Side-chain replacements in a nanobody designed against a DUF2442 protein

The target is a DUF2442 domain-containing protein from Hyphomicrobiales, possibly a single domain of it: MKRPLHILTAEAVIPGVLKVVWSDGYEGIVDIRGLMKAGPVFKPLQDADYFRSVKVDAFGHSIYWGEEYAEDVDFGCDRLREMAEDQAALLAKAS

The starting nanobody is: QVQLQESGGGLVQPGGSLRLSCAASGTIVNSYTMGWYRQAPGKERELVASITSDGVTYYAESVEGRFTISRDNVKNTLYLQMNSLKPEDTAMYYCRDYYYNSWGQGTQVTVSS

The two are predicted to dock like this:
């Protein structure tokens, strides 16, 4: 039985930028620096050490900071994938 | 954001059936993968079933053949039909969306002999 798309790993590349690997083999960069400037909910991520502490939940269906299942900052797997693909498409058009 | 609200849980005898509903407030249940999870006392939360935006389903081995996940995109509602219920199905059941990573508050299912 094939599980739906899920995250295998997520790690900080630089402050505000993640490298994410999904179960279908896609590897993508997700830049959230714009969200960190515009959204007060994301303000704690401006601390570079805190940003590096990103975790993948036990099912691979989200990334989060802080405690699992708490109402801390997180991103769902499908949102993160959409962001990665959208940002990659924008870079391809600009080149 | 999306808010999720489960309902339909209750007390049922072994062999009985229940249908859980997860109502989504907001625009979209049909654009993302959604899932049902459960957590029994003293155990870790586990994935029970999931359904993709194009209708592909997944079931945990322990429930396959007994549970059916479905969604109604007009009503923005996710369902879990649970048949042939067993005492080991007793748990708090949660729905989850995979885009906003929202969880519902849960609905209790208790199967007692």
């Amino acid at each position: 039985m094939k599980r739906p798309l899920h995250i295998l790993t997520a790690e900080a590349v630089i402050p505000g930028v993640l490298k994410v690997v999904w179960s279908d083999g896609y590897e993508g960069i997700v830049d959230i620096r714009g969200l960190m400037k515009a959204g007060p909910v994301f303000k704690p991520l401006q601390d570079a050490d805190y940003f590096r502490s990103v975790k993948v939940d036990a099912f691979g269906h989200s990334i989060y900071w802080g405690e699992e299942y708490a109402e801390d900052v997180d991103f769902g797997c499908d949102r993160l994938r959409e962001m990665a693909e959208d940002q990659a498409a924008l870079l391809a058009k600009a080149s | 954001q999306v808010q999720l609200q489960e309902s339909g849980g209750g007390l049922v005898q072994p062999g009985g059936s229940l249908r859980l509903s997860c109502a989504a407030s907001g625009t979209i249940v049909n654009s993302y993968t959604m899932g049902w999870y459960r957590q029994a006392p003293g155990k870790e939360r586990e994935l029970v079933a999931s359904i993709t935006s194009d209708g592909v389903t997944y079931y945990a081995e322990s429930v396959e053949g007994r549970f059916t996940i479905s969604r109604d995109n007009v009503k923005n509602t996710l369902y879990l039909q649970m048949n042939s219920l067993k005492p080991e199905d007793t748990a708090m059941y949660y729905c989850r969306d995979y885009y906003y990573n929202s969880w519902g508050q849960g609905t209790q299912v208790t199967v007692s002999s």

The site spans the target's N-terminal residues M1 to P4, a loop and strand region carrying D57, F59, H61, S62, Y69, D74 and G76, and a helical stretch with C77, D78, R79 and E82. It mixes acidic groups with exposed rings. The nanobody meets it with all three binding loops (CDR1, CDR2 and CDR3) and part of its framework. Residues are numbered sequentially along each chain, without an antibody numbering scheme.

Every structure and binding effect here is a computer prediction, with nothing measured. Each trial makes one replacement in the parent sequence, meaning the best design up to that point, and is compared with it.

What happens with Y100P, in CDR3? Predicted binding is weaker, so the parent sequence stays as it is. The tyrosine only grazes the target's D74, yet the proline variant cannot be placed reliably on the target. Proline restricts the backbone and has no amide hydrogen, so it may distort a loop whose neighboring residues form backbone hydrogen bonds with the target.

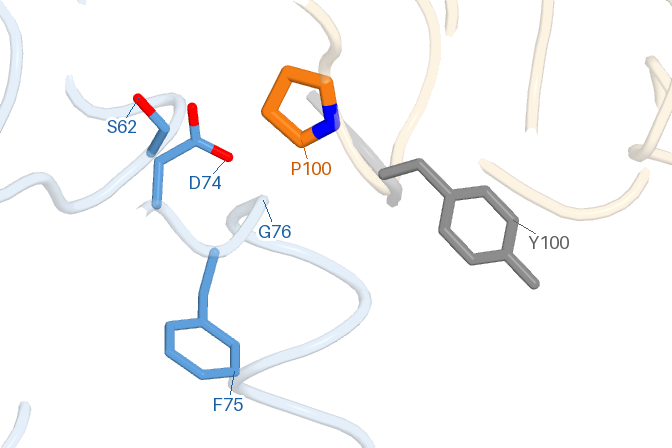
Y100P is overlaid on the parent pose near target S62, D74, F75 and G76, with the old side chain in gray, the new one in orange and target residues in blue. Only one of the repeated predictions is pictured each time, with dashes for its possible hydrogen bonds; the text goes by what most predictions agree on, which may be fewer bonds.

How does Y59F, in CDR2, fare? The modelled interface improves, and this variant becomes the parent sequence. The replacement removes a hydroxyl and keeps the ring. Neither residue makes lasting contact with the target, and elsewhere the binder's N101 stops resting against target S62, so the contacts do not explain the gain.

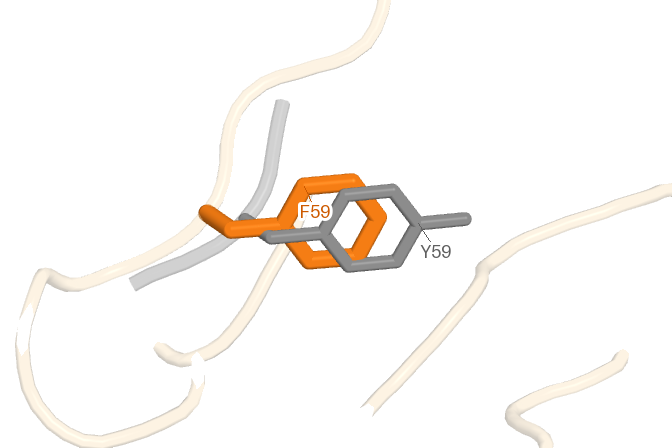
Y59F is shown with no target residue near enough to draw.

What does N101G do in CDR3? It is predicted to diminish binding. The asparagine lies against the target's D74 and forms a hydrogen bond with it, whereas the glycine variant has no dependable binding position. Glycine offers no side-chain donor to the carboxylate and may also loosen the loop.

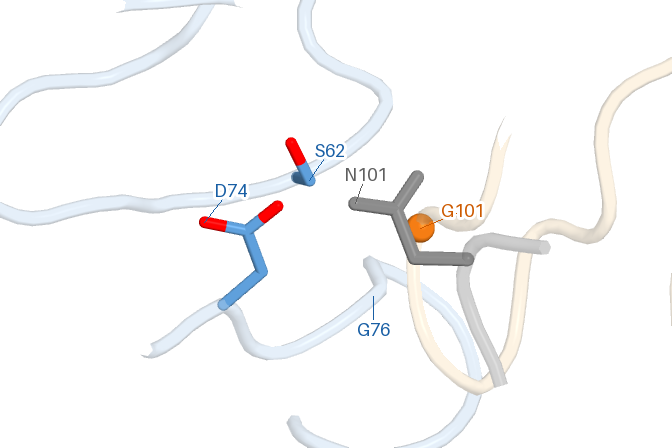
N101G appears beside target S62, D74 and G76.

What about Y58S, in CDR2? Predicted binding is much weaker. The tyrosine rests on the target's R3 and P4, and with serine the model settles on no convincing complex. A flat ring suits both proline and the long arm of arginine, and serine is probably too small to cover them.

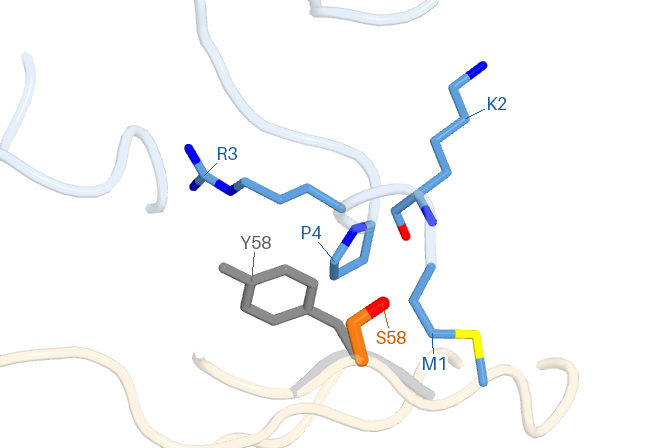
Y58S is superimposed on the parent pose with target M1, K2, R3 and P4.

How does the design respond to Y100D? By the model, it is far less likely to bind. The tyrosine's light contact with target D74 gives way to an uncertain placement of the whole nanobody. So small a contact hardly accounts for the drop, but a new negative charge may be unwelcome near the target's D74, D78 and E82.

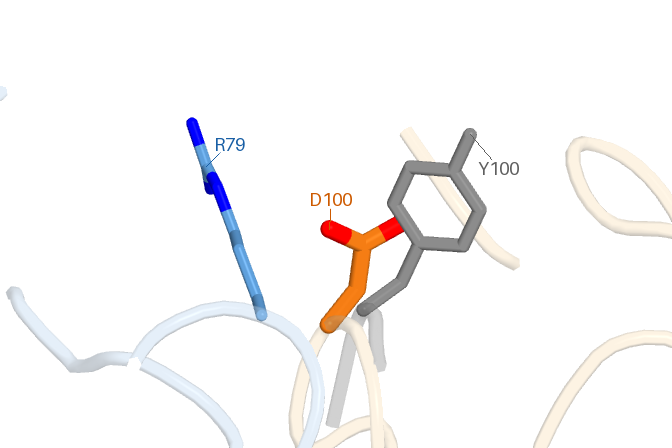
Y100D is drawn with target R79.

What is the effect of T33I, in CDR1? Predicted binding is sharply reduced. The threonine hydrogen-bonds to the target's D78 through both its backbone and its side chain, while the isoleucine variant finds no reliable fit. Isoleucine removes the hydroxyl and puts a larger, nonpolar group beside a carboxylate, and either change could be responsible.

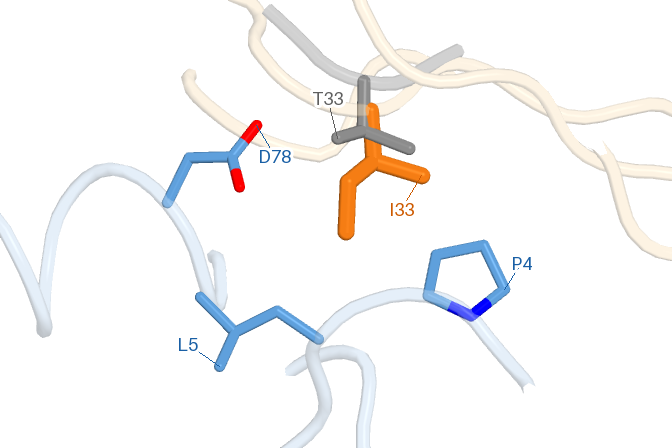
T33I is seen with target P4, L5 and D78.

What follows from R96S, at the start of CDR3? The modelled interface deteriorates. The arginine makes a salt bridge with the target's D57 and a hydrogen bond with its S62. The serine variant gives no trustworthy structure of the complex, presumably because a short, neutral side chain cannot reach those partners.

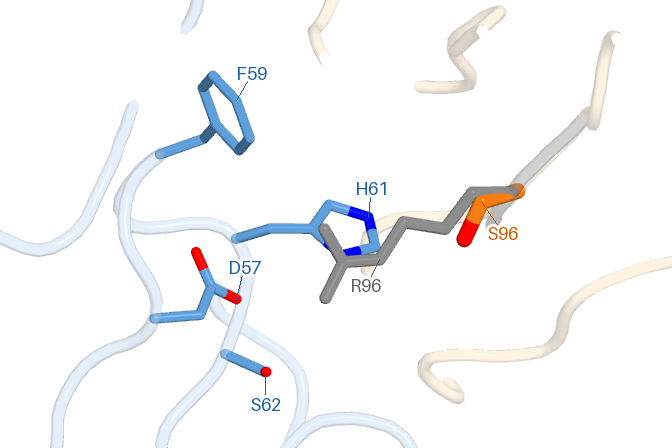
R96S is shown with target D57, F59, H61 and S62.

Does S50R, in CDR2, change predicted binding? It makes it far weaker. The serine just brushes the target's P4, and with arginine the nanobody has no well-defined place on the target. A long, charged side chain may crowd a spot where serine fits easily.

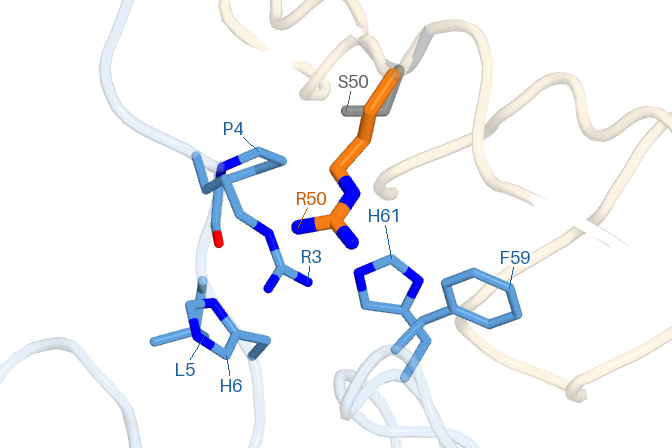
S50R is laid over the parent pose among target R3, P4, L5, H6, F59 and H61.

How does N101H compare with the parent sequence? Predicted binding is greatly reduced. The asparagine's snug contact and hydrogen bond with target D74 have no clear counterpart, since the variant's position is uncertain. Histidine can form hydrogen bonds, yet it fares worse than glycine, which suggests that an ill-fitting ring costs more here than a missing side chain.

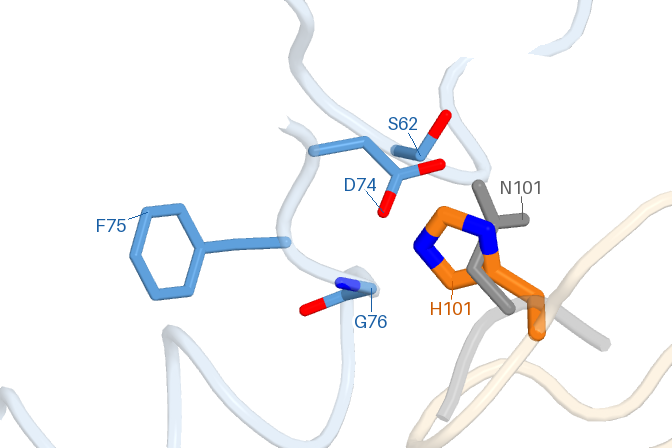
N101H is pictured with target S62, D74, F75 and G76.

What comes of Y99A, in CDR3? The model rates the variant much less likely to bind. The tyrosine lies along the target's helix, against D78, R79 and E82, and hydrogen-bonds to E82. Alanine yields no credible complex, probably because a methyl group can neither cover that surface nor supply the bond.

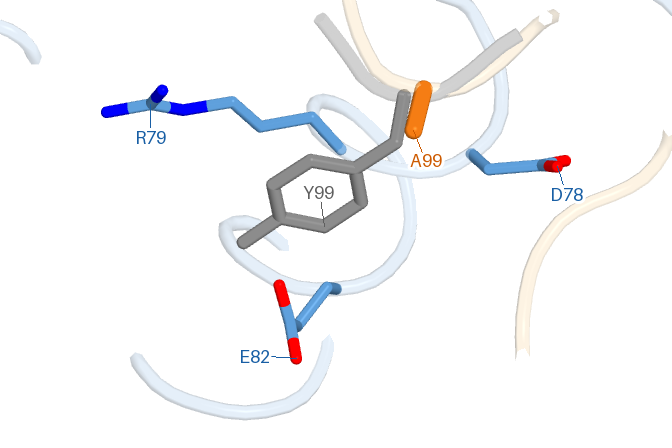
Y99A appears with target D78, R79 and E82.

And Y99L, at the same position? This replacement is predicted to diminish binding severely. Leucine keeps some hydrophobic bulk, but no reliable arrangement emerges to replace the tyrosine's contacts with target D78, R79 and E82. Together with alanine, it suggests that this charged helix favors the flat ring, the hydroxyl or both, though neither variant separates the two.

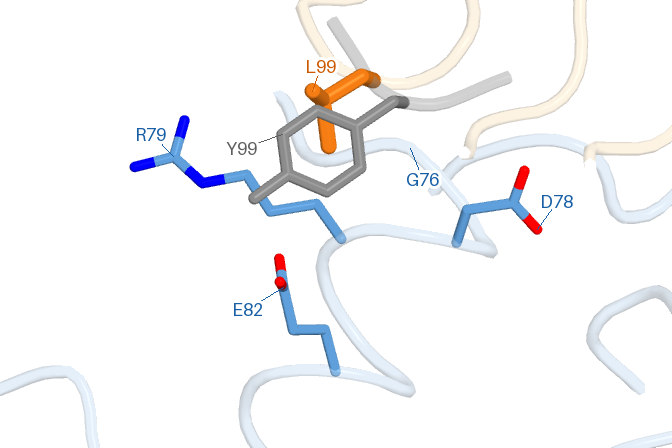
Y99L is drawn alongside target G76, D78, R79 and E82.

What does S50K bring? The modelled interface deteriorates badly. As with arginine, the serine's faint contact with target P4 is exchanged for a poorly defined complex. Lysine is slimmer but still long and positive, so either size or charge could be at fault, with the target's R3 nearby.

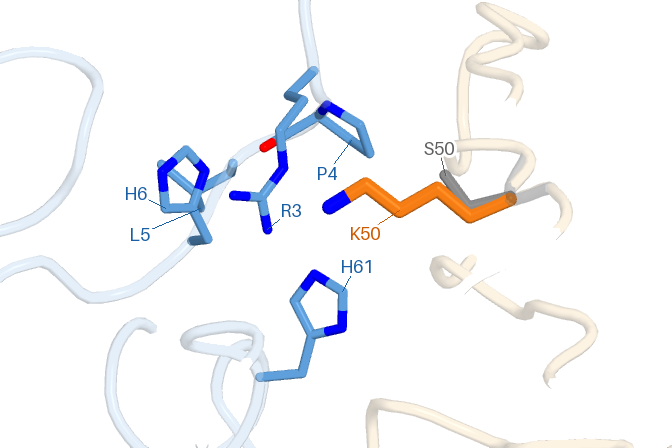
S50K is overlaid on the parent pose with target R3, P4, L5, H6 and H61.

How does R96K turn out? Predicted binding is much weaker, a larger loss than with serine. Lysine keeps the positive charge, but the model cannot place the variant with any assurance. Arginine's broad guanidinium group may be what lets one residue engage target D57 and S62 together. The contacts leave open why lysine does worse than serine.

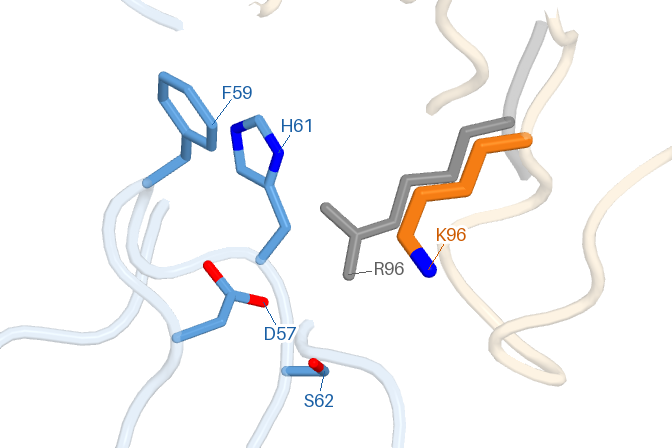
R96K is seen beside target D57, F59, H61 and S62.

What happens with T57W, in CDR2? Predicted binding is essentially unchanged, and the replacement is not carried forward. The threonine only skims the target's M1, whereas tryptophan settles against it. The binder's R45 also gains contact with target F59, and its N101 with target S62. Added contact evidently does not guarantee a better prediction, perhaps in part because a residue at the end of a chain makes a mobile partner.

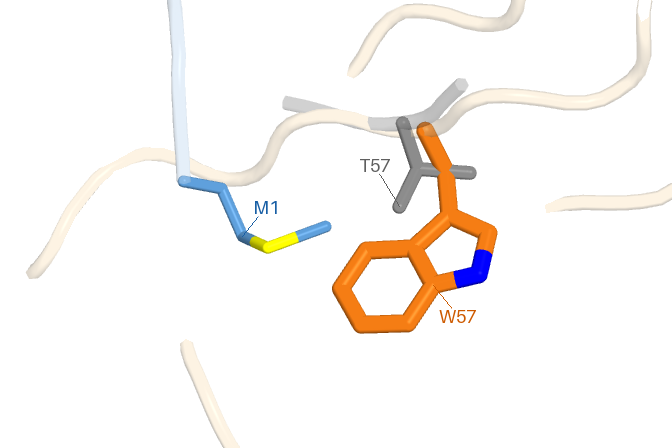
T57W is shown next to target M1.

Where does S50Y leave the design? It is far less likely to bind, by the model. Serine's glancing contact with target P4 again gives way to an unresolved placement. Tyrosine is uncharged yet fares as poorly as arginine and lysine, so excess size is the simplest inference covering all three.

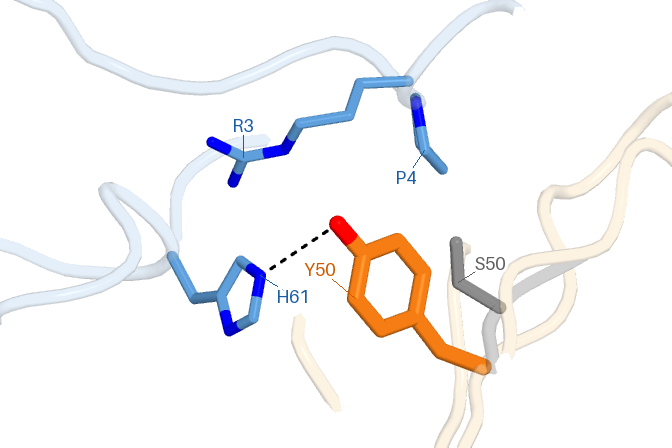
S50Y is superimposed on the parent pose near target R3, P4 and H61.

What is the result of Y58L? Predicted binding is reduced, though less than with serine at this position. The tyrosine covers the target's R3 and P4, and the leucine variant has no secure position on the target. The order of the three residues suggests that nonpolar bulk recovers part of what the aromatic side chain provides.

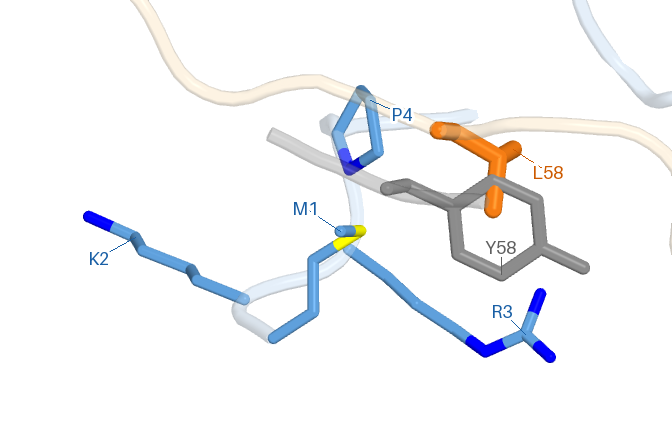
Y58L is laid over the parent pose with target M1, K2, R3 and P4.

How does T33S fare? It is predicted to boost binding greatly, and the variant becomes the parent sequence. Serine keeps both the backbone and side-chain hydrogen bonds that threonine makes to the target's D78. Elsewhere, the binder's R96 now leans on target H61, and its N101 regains contact with target S62. Shedding a methyl group while keeping the hydroxyl may let the nanobody sit closer, which also fits the loss with bulkier, nonpolar isoleucine.

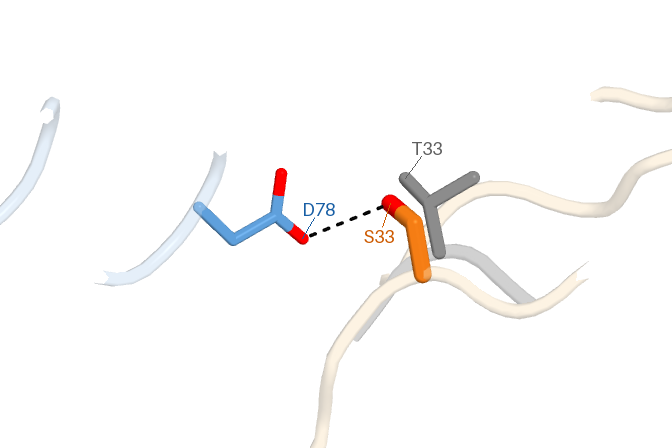
T33S is drawn with target D78.

The best design overall carries Y59F+T33S. Its predicted binding is far stronger than that of the starting nanobody, although confidence in the modelled interface is only moderate.

Its sequence is: QVQLQESGGGLVQPGGSLRLSCAASGTIVNSYSMGWYRQAPGKERELVASITSDGVTYFAESVEGRFTISRDNVKNTLYLQMNSLKPEDTAMYYCRDYYYNSWGQGTQVTVSS

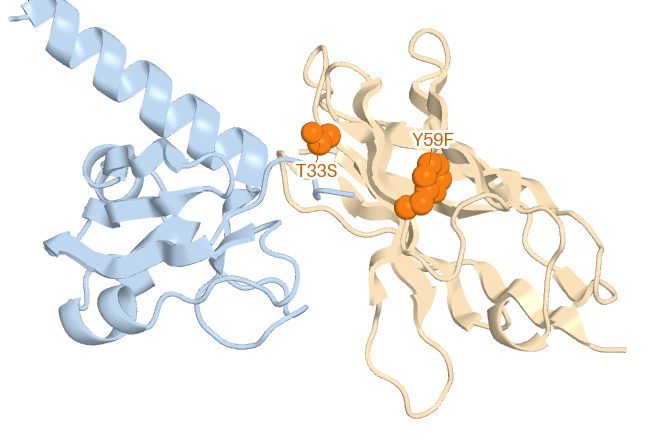
The whole final complex shows the target in pale blue, the nanobody in pale orange and the side chains changed by Y59F+T33S as orange spheres.

The predictions favor a binder that meets this target's acidic groups with well-fitted hydrogen-bond donors: serine at position 33 for target D78, arginine at 96 for target D57 and neighboring S62, tyrosine at 99 for target E82 and the helix surface, and asparagine at 101 for target D74. They also favor tyrosine at binder position 58 over target R3 and P4, a small residue at 50, and, for no evident contact reason, phenylalanine at 59.

In the final model, the backbone of the binder's Y98 and Y99 pairs with that of target G76 to D78. The binder's framework residues Y37, R45, L47 and W103 between them cover the target's rings at F59, H61 and Y69, although no trial tests these four or Y98.

The predictions disfavor large side chains at binder position 50, nonpolar bulk at 33, proline or aspartate at 100, glycine or histidine at 101, and smaller, nonaromatic residues at 58 or 99. At 96, neither serine nor lysine stands in for arginine, so the shape of a side chain appears to matter along with its charge.